Mutations in a minibinder against a bacterial ATPase

Target, a bacterial ATPase or one domain of it: MQKDVRKFGNSDKRGRVNTSNDPYLDQAGLPEPALCSECGAVYRKKRWFFDNEEAALLKRDAATRNVVCPGCRKIKDRYAEGFVSLRGAYLWQHEAEIRSMLRNEEHKAMAKNPLSRIISMERSADDMLIETTEEKLAEHLGRALHKAHQGDLKVTWADDHAVCRVDWRRDA

Starting binder: QEELEEELEELAQQFKDLMQQAKLKWHKEIRELMRKEFKAGANRDEEEEDRRFEDGTRRYEEEAEELRRRYRERRRRLRRQ

All structures and changes in binding described here were computed, not measured in the lab.

1. Phe53Val, in the binder's second helix, was predicted to impair binding relative to the starting design, which served as the first reference. The phenylalanine had lain against target residues Thr156, Ala158, Val163 and Arg165. With valine, the binder adopted a different pose, and this position only grazed the target's His161. A short, branched side chain probably could not span the surface that the ring had covered. The reference was kept.

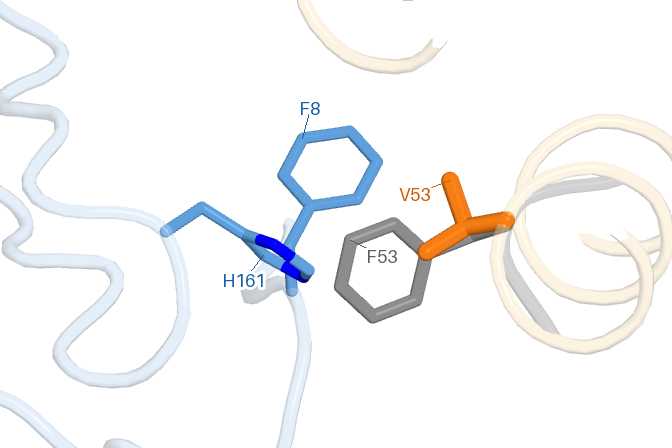
Phe53Val near target Phe8 and His161, with the old binder laid onto the new pose, the old side chain in gray, the new one in orange and target residues in blue. Dashes in these pictures mark polar contacts in a single prediction; the text counts only contacts that most of the models share.

2. Arg35Gly, in the first helix, was predicted to be severely damaging. The arginine had formed salt bridges with the target's Glu122 and Glu131, despite lying near the target's positively charged Arg78. The variant could not be placed on the target with confidence. Glycine offers no charge and also tends to destabilize helices, so either effect may have contributed. The mutation was discarded.

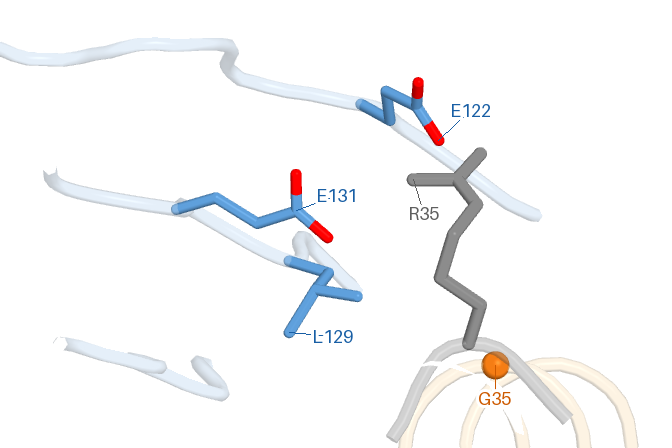
Arg35Gly with target residues Glu122, Leu129 and Glu131.

3. For Glu65Arg, in the second helix, the predicted effect was positive. Neither side chain made a lasting contact with the target, so direct contacts did not explain the gain. Elsewhere, the binder's Glu49 no longer sat close to the target's Asp167, which may have eased a repulsion between the two acids. This variant became the reference.

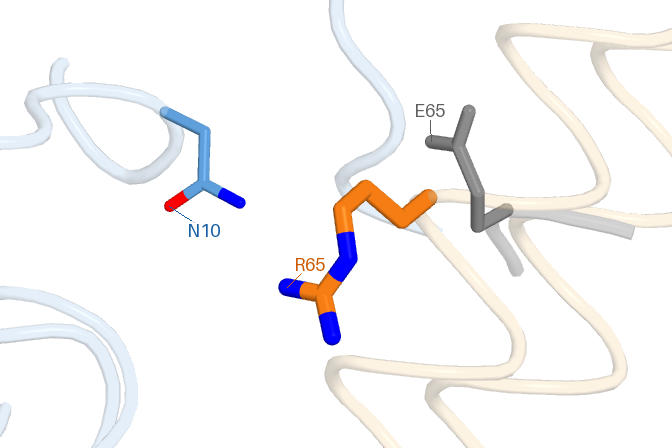
Glu65Arg with target residue Asn10.

4. Phe38Leu, late in the first helix, was predicted to be tolerated, with binding about unchanged. Phenylalanine had rested on target residues Glu122, Arg123, Ser124, Asp127, Met128 and Leu129, and leucine reached all of these except Arg123. The binder's Lys23 also gained a hydrogen bond to the backbone of target Asn21. This site appeared to accept a nonpolar side chain without an aromatic ring. With no clear gain, the reference kept Phe38.

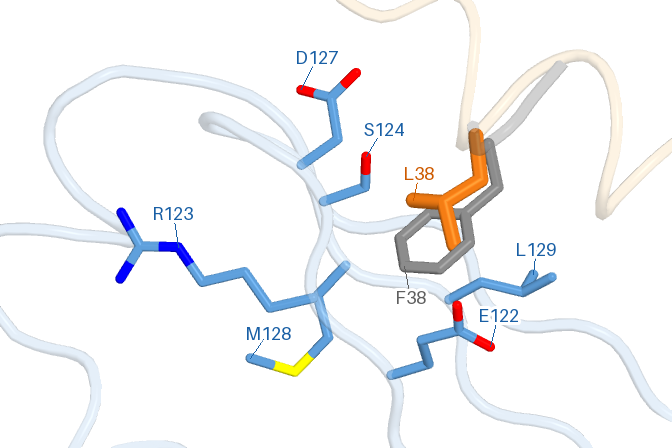
Phe38Leu with target residues Glu122, Arg123, Ser124, Asp127, Met128 and Leu129.

5. Glu61Gln, in the second helix, was predicted to improve binding. The glutamate had touched the target's Asp159 and hydrogen-bonded to its backbone, but this brought two negative charges together. Glutamine, similar in size but neutral, still formed a hydrogen bond with Asp159. The benefit probably came from removing the repulsion while preserving a polar contact. Gln61 joined Arg65 in the reference.

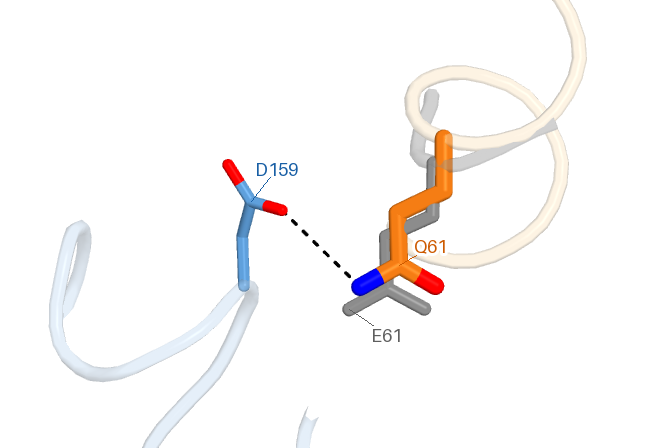
Glu61Gln with target residue Asp159.

6. The predicted effect of Ile30Met, in the first helix, was negative. Isoleucine had packed against the target's Phe83 and Val163, whereas methionine held no consistent contact. The salt bridge from binder Arg35 to target Glu131 was also lost. Both side chains are hydrophobic, which suggested that shape mattered: compact, branched isoleucine may have suited this patch better than a longer, more flexible chain. Ile30 was retained.

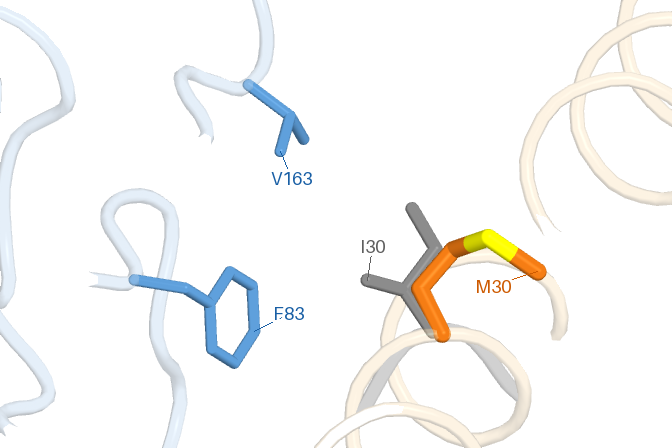
Ile30Met with target residues Phe83 and Val163.

7. Phe38Gln was predicted to impair binding greatly. Glutamine formed a hydrogen bond with the target's Ser124, but of the broad patch beneath the phenylalanine it touched only Ser124 and Leu129. Elsewhere, binder Lys23 gained a salt bridge to target Glu81, and binder Leu24 came away from target Pro23. Together with the leucine result, this suggested that position 38 needed nonpolar bulk, for which the new polar contacts were a poor substitute. The reference did not change.

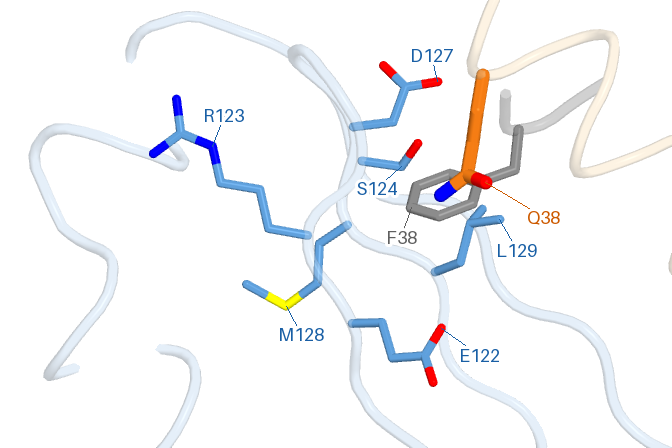
Phe38Gln with target residues Glu122, Arg123, Ser124, Asp127, Met128 and Leu129.

8. Combining Ile30Met with Phe38Leu was predicted to be highly damaging. No reliable pose emerged, so nothing could be said about what replaced the contacts of Ile30 with target Phe83 and Val163, or those of Phe38 around target Ser124 and Leu129. Singly, methionine had been unfavorable and leucine, in an earlier reference, about neutral. Altering both packing sites at once may have left too little to hold the first helix in place. The pair was dropped.

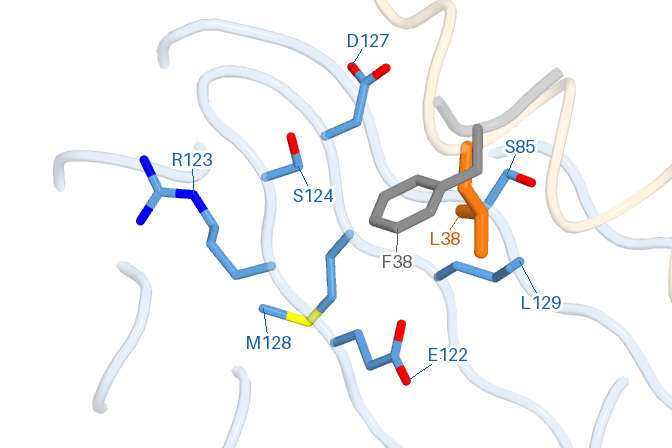
Phe38Leu in the double variant, laid onto the earlier design's pose, with target residues including Ser124, Asp127 and Leu129.

9. Phe38Leu together with Arg44Tyr, in the loop between the binder's helices, was predicted to be advantageous. Arg44 had sat near two like charges, the target's Arg87 and Arg165. Tyrosine instead lay against Arg87 and hydrogen-bonded to it, while Leu38 contacted target Arg87, Ser124, Asp127 and Leu129. The pose shifted: binder Lys16 met target Pro23, and binder Gln20 gained packing and a hydrogen bond with target Tyr24. In exchange, binder Leu24 left target Pro23, and binder His27 lost its hydrogen bond to target Tyr79 and its contact with Glu81. Relief of charge repulsion was a plausible contributor, but Tyr44 was not tested alone, so the gain belonged to the pair. Both mutations entered the reference.

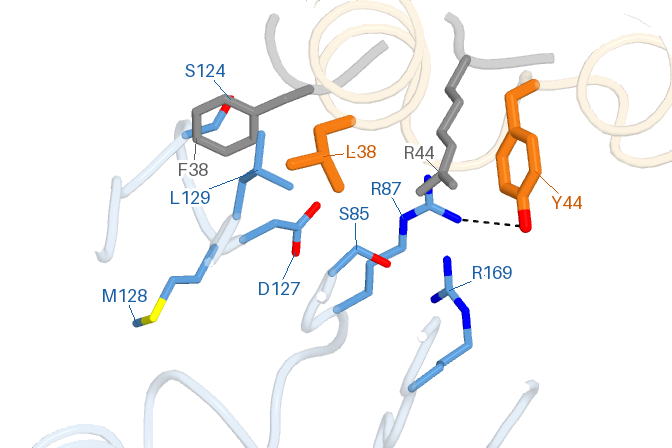
Phe38Leu and Arg44Tyr with target residues including Arg87, Ser124, Asp127 and Leu129.

10. Glu46Gln, in the second helix, was predicted to impair binding. The glutamate had made a salt bridge with the target's Lys154, while the neutral amide only brushed Lys154, Arg165 and Asp167. Binder His27 regained contact with target Glu81, but binder Lys16 and Gln20 lost their hold on target Pro23 and Tyr24. A negative charge seemed useful near this lysine, and the reference kept Glu46.

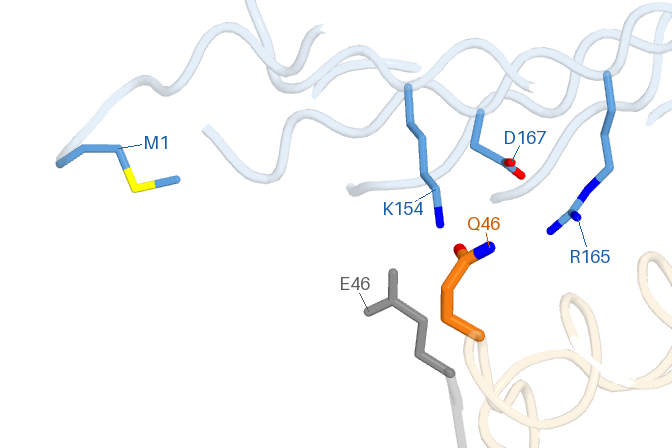
Glu46Gln with target residues Met1, Lys154, Arg165 and Asp167.

11. For Arg31Ser with Lys39Tyr, both in the first helix, the predicted effect was strongly negative. Arg31 had packed against the target's Arg78 and Glu131, with a hydrogen bond to the backbone of the former and a salt bridge to the latter. Serine made only slight contact with target Phe83. Lys39 had scarcely reached target Ser124, whereas tyrosine rested on it and hydrogen-bonded to target Glu122. In the shifted pose, binder Arg35 took over both polar contacts of Arg31 and binder Lys23 met target Asn21, but the contacts with target Pro23 and Tyr24 made by binder Lys16 and Gln20 disappeared. Losing the long arginine was a likely cause, although the two mutations were not separated. Neither was kept.

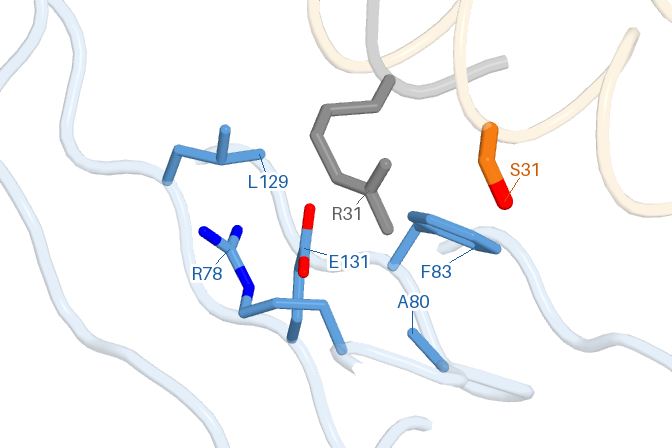
Arg31Ser in the double variant, with target residues Arg78, Ala80, Phe83, Leu129 and Glu131.

12. Phe53Ser was predicted to be very damaging. The ring's packing against target Thr156, Ala158 and Arg165 was lost, and the binder moved to another pose in which serine barely reached target Lys7. As with valine, a smaller side chain apparently could not anchor the second helix on this surface. Phe53 stayed.

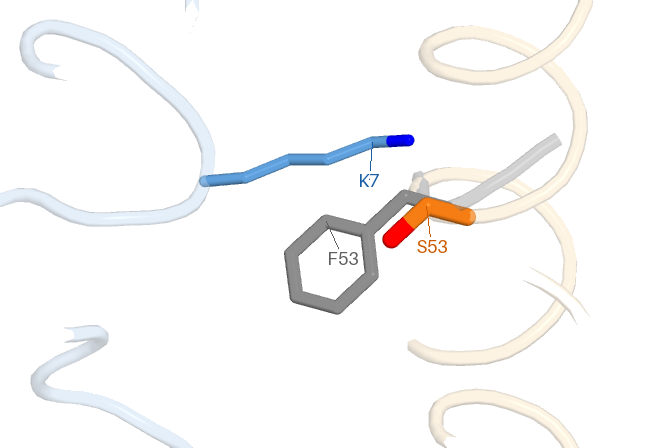
Phe53Ser near target Lys7, with the old binder laid onto the new pose.

13. Glu37Ala, in the first helix, was predicted to have little effect on binding. It removed a salt bridge with the target's Arg165 and left only a glancing contact with target Arg87. That bridge thus appeared dispensable, perhaps because exposed charges gain little by trading water for each other, or because alanine's preference for helices offset the loss. The reference was unchanged.

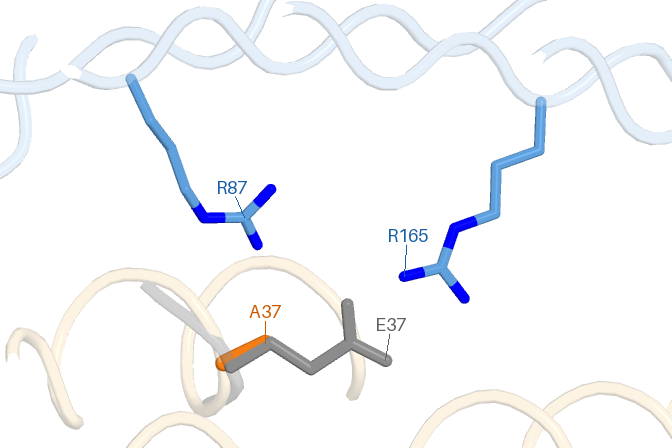
Glu37Ala with target residues Arg87 and Arg165.

14. Glu46Asp was predicted to be tolerated, leaving binding much as before. The shorter acid no longer formed the salt bridge with target Lys154 and only just touched it. Since glutamine had also lost the bridge and fared worse, the negative charge may have mattered more than a close ion pair. Aspartate offered no clear advantage and was not carried forward.

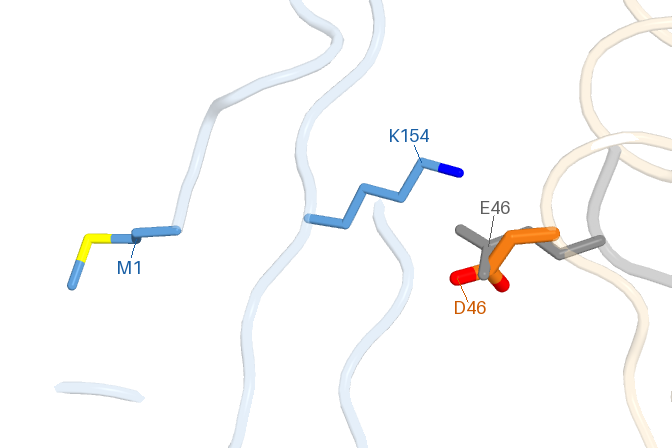
Glu46Asp with target residues Met1 and Lys154.

15. Phe53Trp had a large negative predicted effect. In place of target Thr156, Ala158 and Arg165, the larger ring contacted target Lys7 and His161 in a shifted pose. Binder Gln20 lost its contacts with target Tyr24, and binder Lys23 its hydrogen bond to target Tyr79. With both smaller and larger replacements disfavored, the site seemed to require the size and shape of phenylalanine, which was retained.

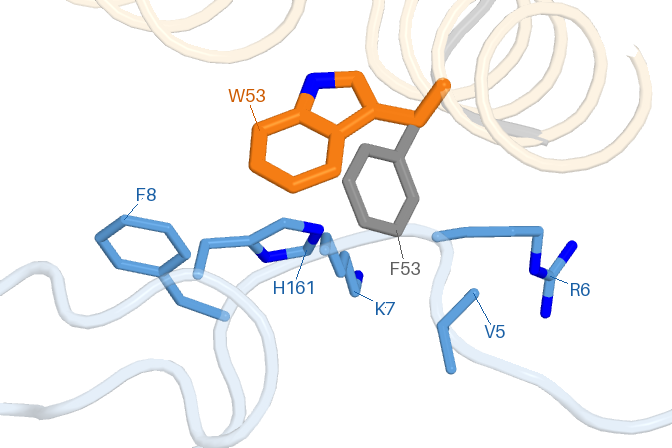
Phe53Trp near target Val5, Arg6, Lys7, Phe8 and His161, with the old binder laid onto the new pose.

16. Met34Lys, in the first helix, was predicted to impair binding severely. Methionine had nestled against the target's Phe83, Leu129 and Arg165. Lysine kept only Leu129 of these, adding a hydrogen bond to target Ser85 and a salt bridge to target Asp167, but it also approached the positive charge of target Arg87. Binder His27 and Arg31 moved onto Phe83, while the salt bridges from binder Arg35 to target Glu122 and from binder Glu37 to target Arg165 broke. The new polar contacts probably could not repay the cost of putting a charge in a largely hydrophobic site. The mutation was rejected.

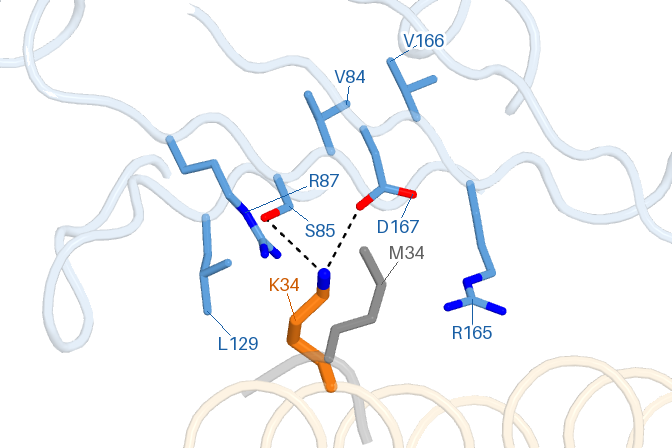
Met34Lys with target residues including Ser85, Arg87, Leu129, Arg165 and Asp167.

17. Gln61Ser was predicted to be strongly damaging. Glutamine had both packed against and hydrogen-bonded to the target's Asp159. Serine made no stable contact, and the binder took a different pose. Being neutral and polar was apparently not enough here, as the side chain probably also needed the length to reach Asp159. The reference kept Gln61.

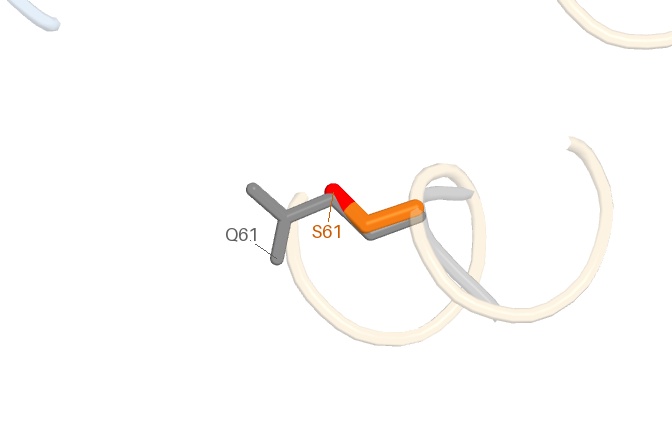
Gln61Ser, with the old binder laid onto the new pose and no target residue close enough to be drawn.

18. Leu33Glu with Met34Gln, neighbors in the first helix, was predicted to impair binding greatly. Leu33 had only skimmed the target's Arg165, and glutamate found no steady partner. The binder settled in a different pose, with Gln34 against target Phe8, Phe83 and Val163 and away from methionine's partners Leu129 and Arg165. The result fitted a preference for a nonpolar residue at position 34, although a contribution from Glu33 could not be excluded. Both mutations were discarded.

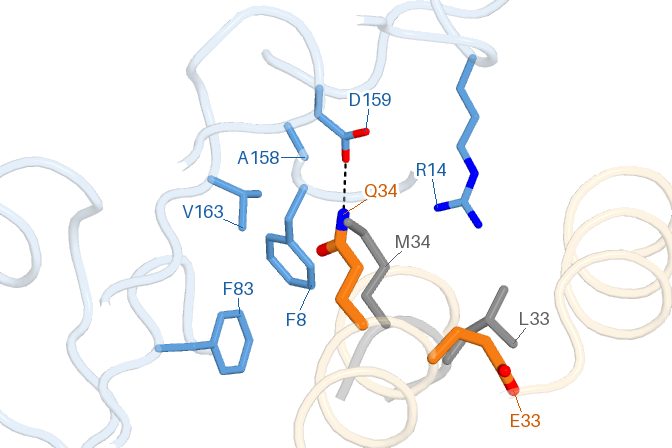
Met34Gln and Leu33Glu with target residues including Phe8, Phe83 and Val163, the old binder laid onto the new pose.

The best design was variant 9, carrying Phe38Leu, Arg44Tyr, Glu61Gln and Glu65Arg. It was predicted to bind far better than the starting design, and its interface was modelled with confidence.

Final binder: QEELEEELEELAQQFKDLMQQAKLKWHKEIRELMRKELKAGANYDEEEEDRRFEDGTRRYQEEARELRRRYRERRRRLRRQ

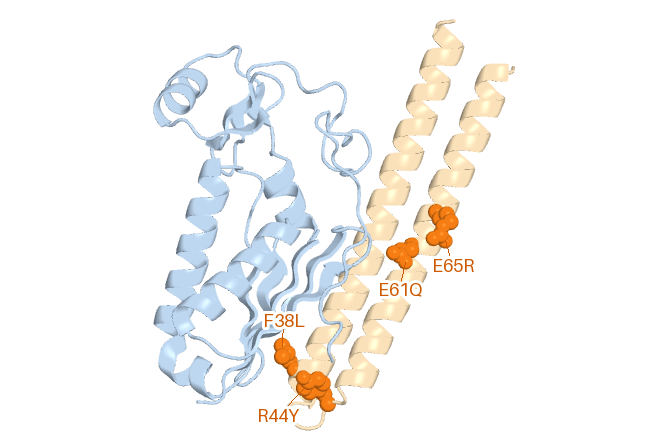
The final complex, with the target in pale blue, the binder in pale orange and the side chains that differ from the start as orange spheres.

Overall, the predictions favored a well-fitted nonpolar core on the binder: isoleucine at position 30 against target Phe83 and Val163, methionine at 34 against Phe83, Leu129 and Arg165, leucine or phenylalanine at 38 against Ser124 and Leu129, and phenylalanine at 53 against Thr156, Ala158 and Arg165. Binder Trp26, against target Ala158 and Val163, and the stretch from binder Lys16 to His27, against target Pro23, Tyr24 and Tyr79, extended the interface but were never mutated.

Around this core, the predictions favored arginine at binder position 35 and probably at 31, facing target Glu122 and Glu131, an acid at 46 near target Lys154, and glutamine at 61 beside target Asp159. Tyrosine at 44, against target Arg87, was favored in combination with Leu38. Arg65 helped without a lasting contact, and the salt bridge from position 37 was optional. The predictions argued against polar side chains at 34 and 38, resizing the side chain at 53, shortening the one at 61, and leaving like charges beside target Asp159 or Arg87. New hydrogen bonds and salt bridges did not make up for lost nonpolar packing.